User: The target is L-dopachrome isomerase from the Terrabacteria group. Its site consists mostly of loops and includes both ends of the chain.

Target sequence: MPVIHTHVSVKTTKEQREALKSIYGQAITAVPGKSESWLMCPFEDEMPIYFAGDDAPAAYIEVNVFGNKVDRSAWEKLTAEIMQGLHDVLGINEDRTYIRYTATLDWGWNGSNF

Starting antibody Fv: VH: QVQLQESGAEVMKPGASVKISCKATGYTFTNFYIEWVKQRPGHGLEWIGEIYPGNGKTYYNEKFKGKATFTADTSSNTAYMQLSSLTSEDSAVYYCAREEDQVLYWGQGTTLTVSS VL: DIELTQSPATLSVTPGDSVSLSCRASQSVRKLLHWYQQKSHESPRLLIKYAKFLESGIPSRFSGSGSGTDFTLSINSVETEDFGMYFCQQNYSDPLTFGGGTKLEIK

A model of the two together, with the target as the first chain:
Amino acid sequence: MPVIHTHVSVKTTKEQREALKSIYGQAITAVPGKSESWLMCPFEDEMPIYFAGDDAPAAYIEVNVFGNKVDRSAWEKLTAEIMQGLHDVLGINEDRTYIRYTATLDWGWNGSNF
Amino acid sequence: QVQLQESGAEVMKPGASVKISCKATGYTFTNFYIEWVKQRPGHGLEWIGEIYPGNGKTYYNEKFKGKATFTADTSSNTAYMQLSSLTSEDSAVYYCAREEDQVLYWGQGTTLTVSS
Amino acid sequence: DIELTQSPATLSVTPGDSVSLSCRASQSVRKLLHWYQQKSHESPRLLIKYAKFLESGIPSRFSGSGSGTDFTLSINSVETEDFGMYFCQQNYSDPLTFGGGTKLEIK
């Protein structure tokens, strides 16, 4: 049960969001037991982002997964794939992208908590 | 349909080695841990360890280090557990299980009998 | 290692009775506690996951409750097919550990 939440300071088109959705669907398989079948991909675009006092194009990505046993090598692979996708699709440089990773057992769905 | 099909029952002599297979169908084999579990009457269920077929990484319960060795063949979607230096203590039913979101889904088990 | 203690070891009941099986953990496993049924000469079958979520295809007479260290599996109106062994299992911390089981048998 994963979420890849995208925050970018540029405008996105539906076509760009579809391309990123496909990249994320493939990338999430780096986390054992995760697939696109339970993946949620929220997009927030045209967000003012200052990085080092500079408002040039930037991205802030939150990756959240259900669990407490995620191997950190999965995060390294996700970082590489997500940052490559943001660069290729949106032109956002890797040196202006943060990704924050969280694994938690505190997860609700379908009227209940896990 | 997700299935784990284990190899058939084995009868072995003390000191031998045996390799139990676990063939996966109905899902992407490389994306899920395979767990191995031992069941003996009077000793309950014991976790032996796991393998991630996507990268071949293994993790062993300390009790079974040196006894069990896990491998995976991604071309045949089959996980293996080798048990070495068999003793009567190794006579048990051995299960493989797929782990999804920290829940186990079991194969049918393989009975191993070690006798002189 | 997290020890799981199941009680009672054996329950002798008549079909139609309602029963509760206990599983106690030596330390908190949150809700990462699962219940399996094992009939003679069969592999374990998942009944309840995450303490209370009924697995697809499992009859609604089965229910689970608890969090932390104390967990209960309940069977409302036992049917003849329900006789067998019941195990709890935690997946919160390695090594994965199992309860010693409760045998549900006909009286």

Model: All structures and outcomes here are computed predictions, not measurements. Binder residues carry H: or L: for the heavy or light chain, numbered sequentially along each; unprefixed residues are the target's. Each step is compared with the template, the best design so far.

User: I'm thinking about H:Y33W with L:Y50F. Worth it?

Model: Not for binding; little difference is expected, so the template stays. H:Tyr33 rests against Pro32, which tryptophan only grazes. L:Phe50 keeps tyrosine's packing on Phe66 and Phe114, suggesting the hydroxyl is dispensable.

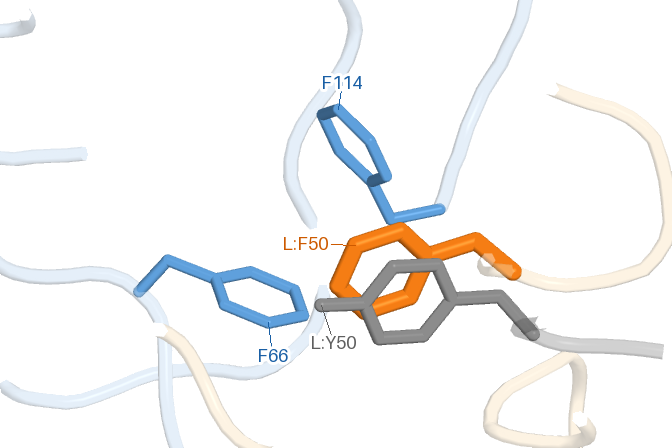
L:Y50F beside Phe66 and Phe114, with the old side chain gray, the new one orange and target residues blue. Throughout, dashed lines are the polar contacts of just the one model drawn; the text counts only contacts that most of the models share.

User: Are H:D101W, H:Q102E, L:R30L and L:N91D neutral together?

Model: No, they are predicted to be very detrimental. The original residues form salt bridges to Lys34 and Asp106 and hydrogen bonds to Asn68 and Lys69. The variant cannot be placed reliably, so disruption of this polar network is only an inference.

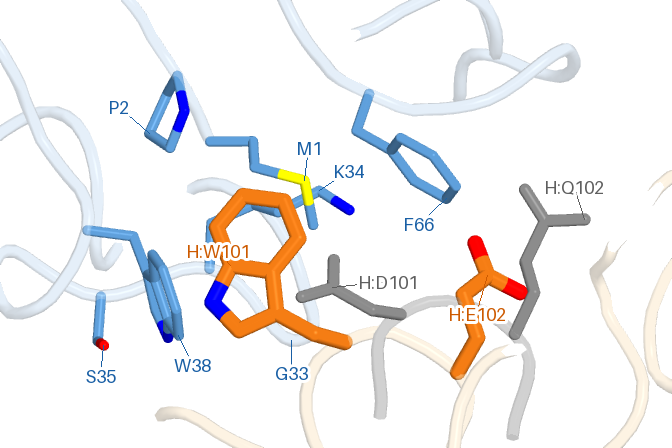
H:D101W and H:Q102E with Met1, Lys34 and Phe66.

User: Comment on whether H:Y33R with H:D101P favours binding.

Model: The pair is predicted to disfavour it. The new contacts are uncertain, but proline cannot replace H:Asp101's salt bridge to Lys34, and arginine puts a charge where a ring met Pro32.

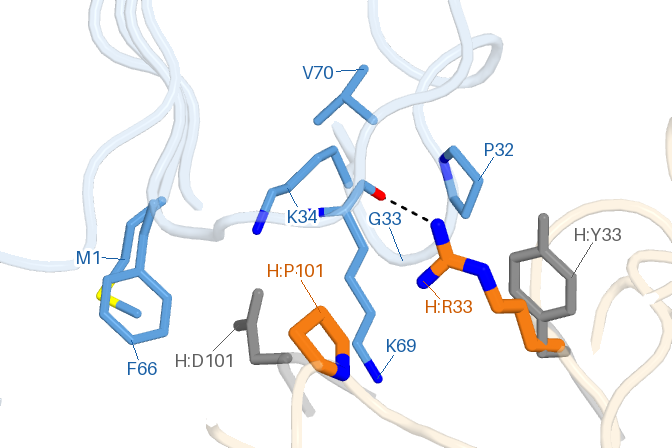
H:D101P and H:Y33R with Pro32, Lys34 and Lys69.

User: State whether H:N31D, H:Y52H and L:R30H are favourable or unfavourable.

Model: Neither; they look neutral in the prediction and are not kept. H:Asp31 preserves the contacts with Thr29 and Gly33, and H:His52 still meets Pro32. L:His30 stays against Leu105 but loses the Asp106 salt bridge, which may therefore be inessential.

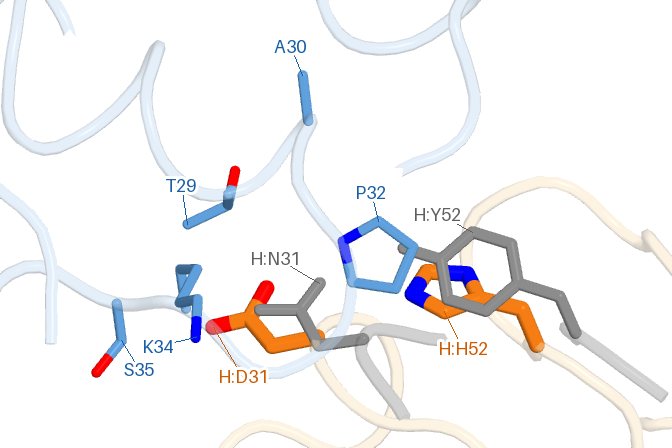
H:N31D and H:Y52H near Thr29 and Pro32.

User: How do H:Y33R, H:Y52N, H:D101S and L:L32D affect recognition?

Model: Predicted recognition suffers greatly. No dependable structure emerges, but the changes remove both rings on Pro32, the acid paired with Lys34 and the leucine against Leu105. Aspartate plausibly makes a poor neighbour for that nonpolar side chain.

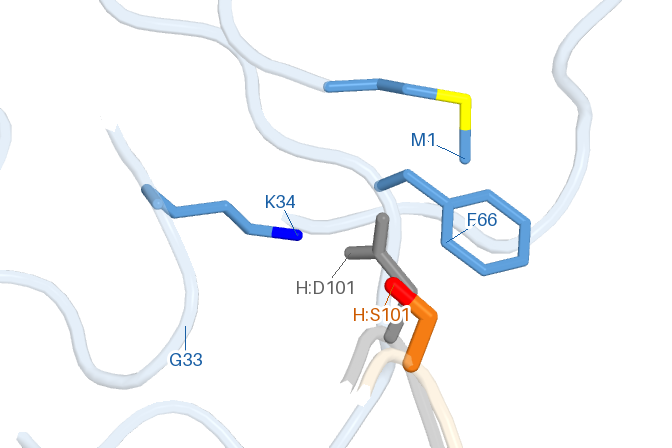
H:D101S laid onto the template's pose, near Met1 and Lys34.

User: Does L:S93K with L:D94G hold the target more firmly than the template does?

Model: No, less firmly, by prediction. In the template, L:Ser93 brushes Lys69 and L:Asp94 pairs with its charge. A more positive loop might repel that lysine, though the new arrangement is unresolved.

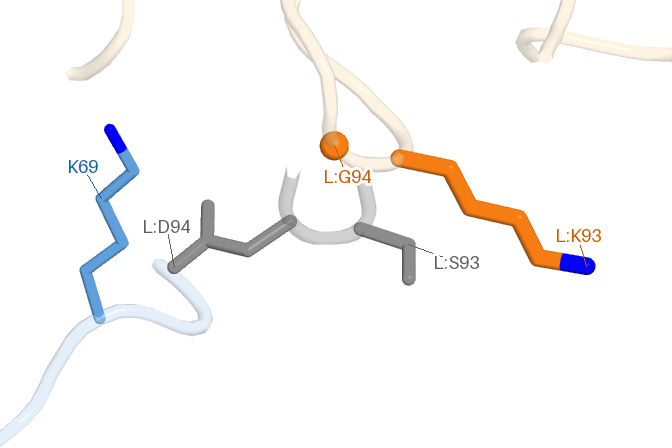
L:D94G and L:S93K beside Lys69.

User: Would H:Q102D with L:Y92A be worthwhile?

Model: Probably not; binding is predicted to fall sharply. H:Gln102 hydrogen-bonds to Asn68's backbone and side chain, while L:Tyr92 bonds to Asn68 through its own backbone and leans on Leu105. Aspartate may be too short to substitute, but no trustworthy pose confirms this.

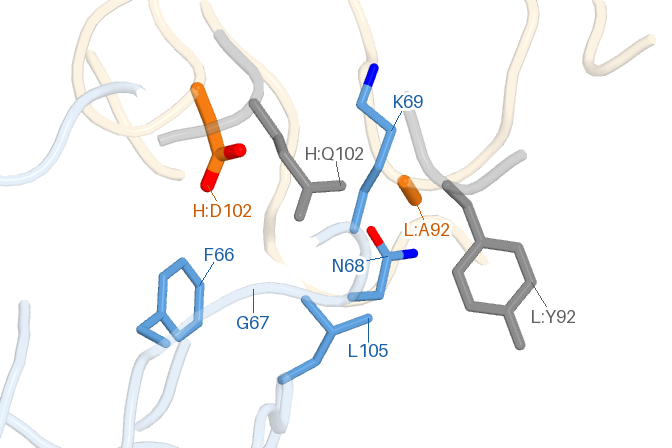
H:Q102D and L:Y92A with Asn68, Lys69 and Leu105.

User: Is combining H:Q102H, L:R30K, L:N91D and L:D94K neutral?

Model: No, it is modelled as highly detrimental, with no clear placement. The replaced residues engage Asn68, Lys69, Leu105 and Asp106. Losing glutamine's hydrogen bonds and turning Lys69's acidic partner into a lysine could both contribute.

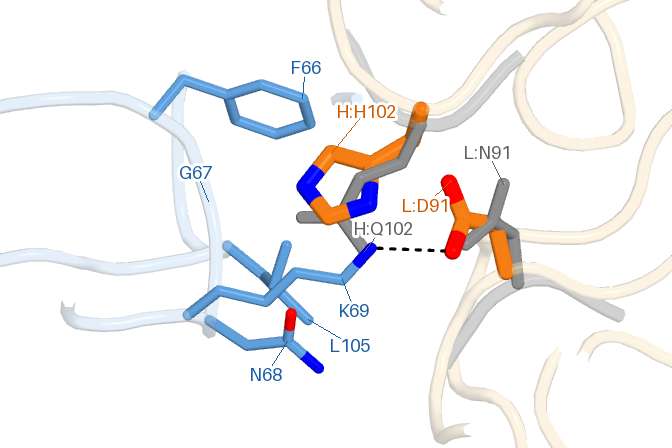
H:Q102H and L:N91D near Asn68 and Lys69.

User: Do H:F32V, L:N91Y and L:S93Y favour or disfavour binding?

Model: They strongly disfavour it in the prediction. H:Phe32 originally lies against Gly33, and the small L:Asn91 and L:Ser93 sit by Lys69. Two tyrosines might crowd that lysine, although their positions are uncertain.

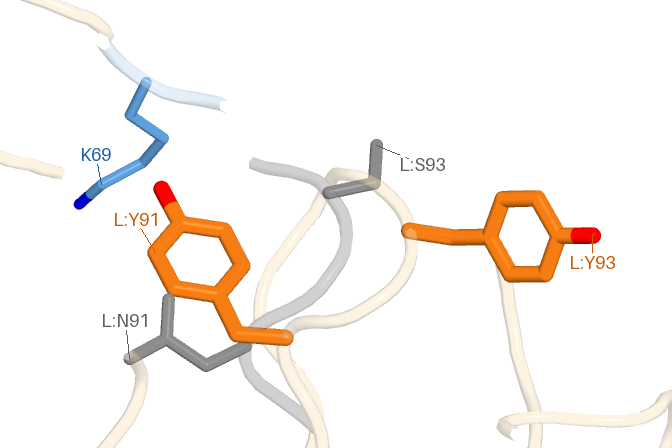
L:N91Y and L:S93Y around Lys69.

User: Is H:D101E with L:Y50F favourable or unfavourable?

Model: Favourable, with a large predicted gain, and this becomes the template. H:Glu101 keeps the Lys34 salt bridge and Met1 packing, adding packing on Lys34 and hydrogen bonds to the backbones of Met1 and Gly33. L:Phe50 retains its aromatic partners, and L:Lys52 now touches Ser112. Glutamate's extra reach is a plausible cause, though neither change is tested alone.

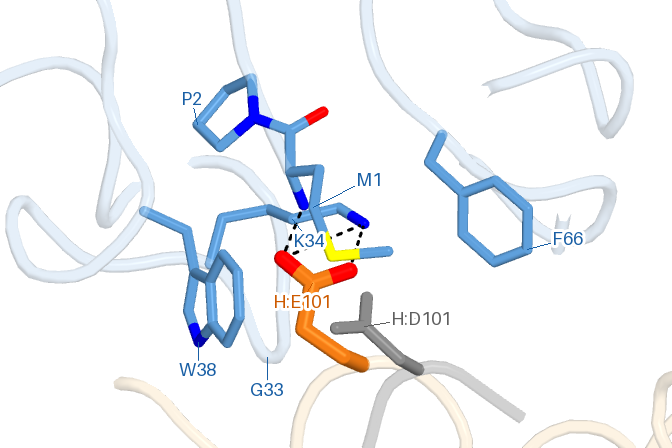
H:D101E with Met1, Gly33 and Lys34.

User: Help me understand what H:Y52M, L:R30Y and L:F53D do to recognition.

Model: Recognition is expected to suffer. H:Met52 still meets Pro32, and L:Tyr30 keeps Leu105 without bridging to Asp106. L:Asp53 retains Trp109 and bonds to Asn110, but gives up the ring's packing on Ser112, Asn113 and Phe114, while L:Phe50 loses Phe66. New contacts elsewhere, with Ser35, Trp38 and Ser112, apparently cannot compensate.

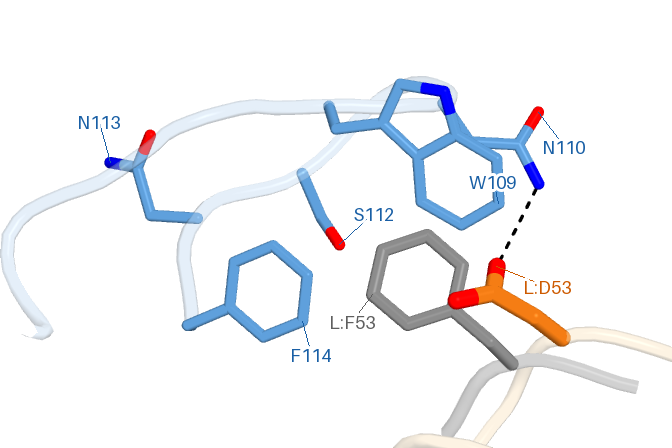
L:F53D with Trp109, Asn110 and Phe114.

User: I'm curious whether H:Q102S with L:K31M gives a firmer hold.

Model: No, a much weaker one is predicted. L:Met31 touches Phe114 as lysine did, but H:Ser102 loses glutamine's contacts with Asn68 and Lys69, probably for lack of reach. H:Glu101's bond to Gly33 and L:Lys52's packing on Ser112 also disappear.

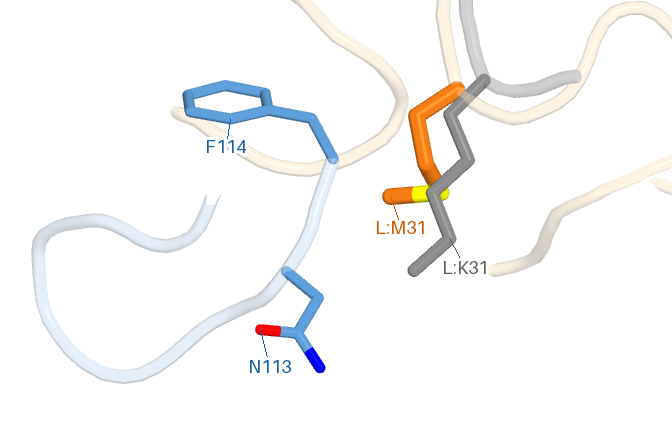
L:K31M beside Asn113 and Phe114.

User: What about H:Y52E, H:E99D, L:L32G and L:N91F? Worth it?

Model: Probably not; computed binding drops steeply, and the pose is unsettled. H:Glu99 only skims Gly33, but the other changes remove side chains lying on Pro32 and Leu105 and put a nonpolar ring by Lys69. Any of these could matter.

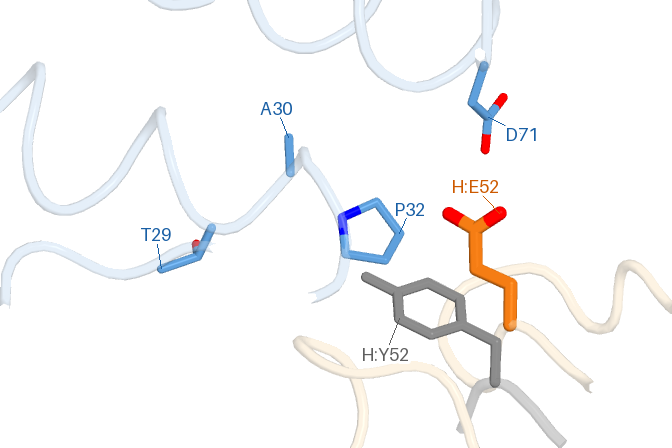
H:Y52E near Pro32 and Asp71.

User: Are H:N31H, L:K31R and L:F53Y neutral for binding?

Model: No, they are predicted to be beneficial, and all enter the template. H:His31 adds a hydrogen bond to Thr29, and L:Arg31 reaches Asn113 as well as Phe114. L:Tyr53 keeps the ring's packing and bonds to the backbones of Trp109 and Ser112, presumably through its hydroxyl, while L:Lys52 lets go of Ser112. The credit cannot be divided.

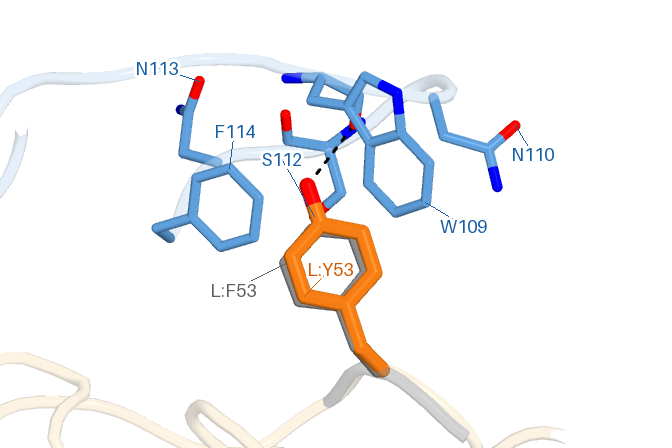
L:F53Y with Trp109, Ser112, Asn113 and Phe114.

User: Comment on whether H:F32E with L:Y92L favours or disfavours binding.

Model: It does neither in the prediction, so the template stands. H:Glu32 largely withdraws from Gly33. L:Leu92 loses Leu105 but keeps the bond to Asn68, which uses its backbone. L:Lys52 regains Ser112. Neither ring seems essential.

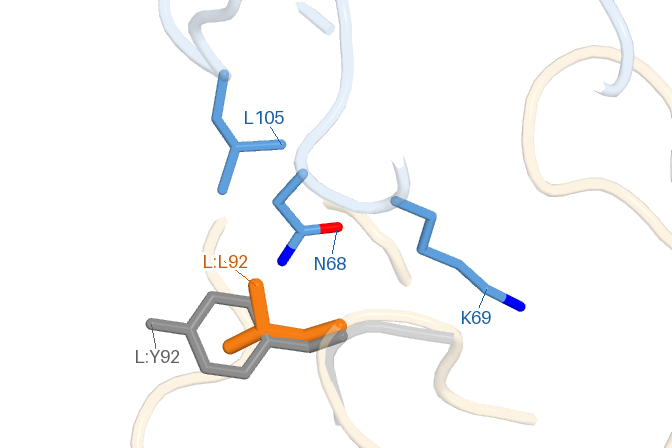
L:Y92L near Asn68 and Leu105.

User: State how H:H31Q, H:E101D, L:R30Y and L:Y92T fare.

Model: Very unfavourably for predicted binding. They alter residues contacting Thr29, Met1, Lys34, Asp106 and Asn68. Shortening H:Glu101 may undo its backbone bonds, but without a reliable structure that remains conjecture.

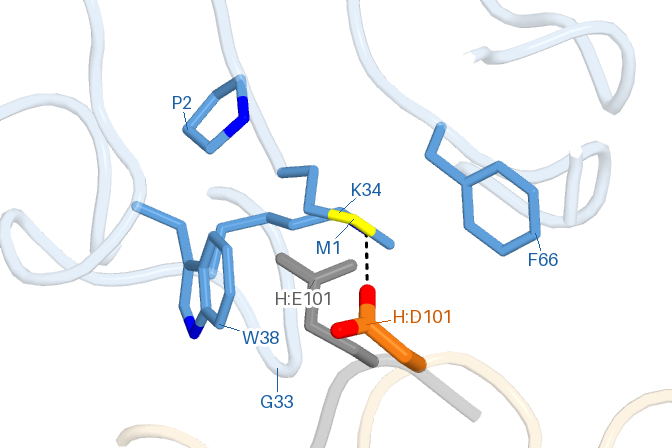
H:E101D with Met1, Gly33 and Lys34.

User: I wonder how H:F29L, H:F32E, L:Y92L and L:D94G affect recognition.

Model: Predicted recognition improves, making this the template. H:Glu32 and L:Leu92 behave as in their earlier, neutral step, which points to the added changes. Neither residue at H:29 contacts the target steadily, so contacts reveal no role for it.

L:Gly94 surrenders the Lys69 salt bridge, and L:Asn91 loses its bonds there too. Lys69 instead pairs with H:Glu35 and H:Glu50 and lies against H:Tyr33. Removing the aspartate may free it for better partners, though context matters: L:D94G fares worse alongside L:S93K on the starting design.

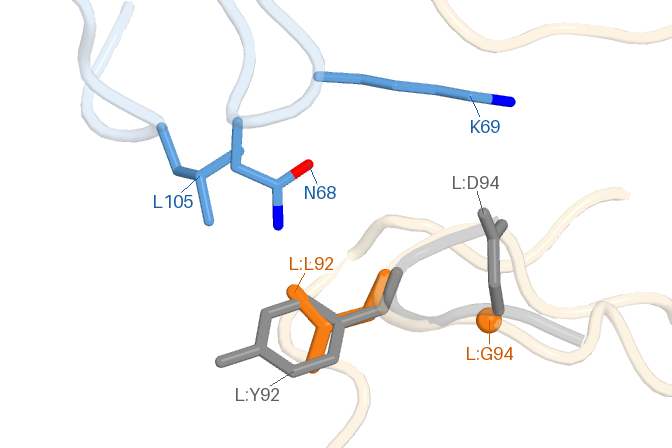
L:Y92L and L:D94G with Asn68, Lys69 and Leu105.

User: Which design is best overall?

Model: This template, predicted to bind far better than the start. It carries H:F29L, H:N31H, H:F32E, H:D101E, L:K31R, L:Y50F, L:F53Y, L:Y92L and L:D94G.

Final sequences: VH: QVQLQESGAEVMKPGASVKISCKATGYTLTHEYIEWVKQRPGHGLEWIGEIYPGNGKTYYNEKFKGKATFTADTSSNTAYMQLSSLTSEDSAVYYCAREEEQVLYWGQGTTLTVSS VL: DIELTQSPATLSVTPGDSVSLSCRASQSVRRLLHWYQQKSHESPRLLIKFAKYLESGIPSRFSGSGSGTDFTLSINSVETEDFGMYFCQQNLSGPLTFGGGTKLEIK

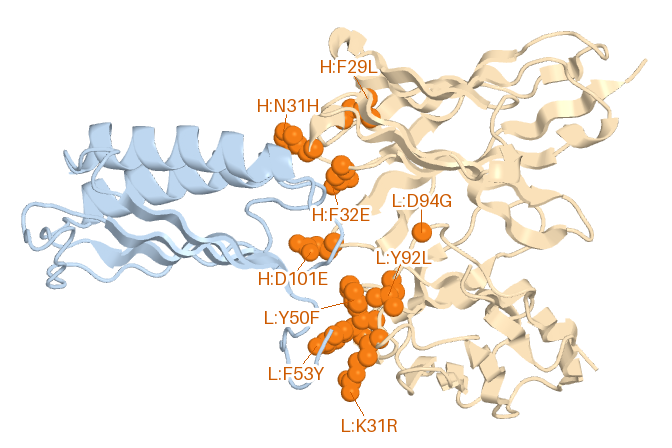
The final complex, with the target pale blue, the binder pale orange and side chains that differ from the start as orange spheres.

User: What does this target want from a binder?

Model: The predictions favour polar side chains with reach: glutamate at H:101 for Met1, Gly33 and Lys34, and glutamine at H:102 for Asn68. In the best design, H:Glu35, H:Glu50 and H:Glu99 surround Lys69, while H:Lys57 pairs with Asp71 and H:His31 meets Thr29.

They also favour rings at H:33 and H:52 against Pro32, leucine at L:32 against Leu105, and L:Arg31, L:Phe50 and L:Tyr53 along the target's C-terminal tail. H:32 and L:92 can do without rings.

They argue against shortening H:101 or H:102, placing bulky or positive residues at L:91, L:93 or L:94, and trading packing side chains at L:32 or L:53 for acids. Because every step combines changes, these preferences remain inferences.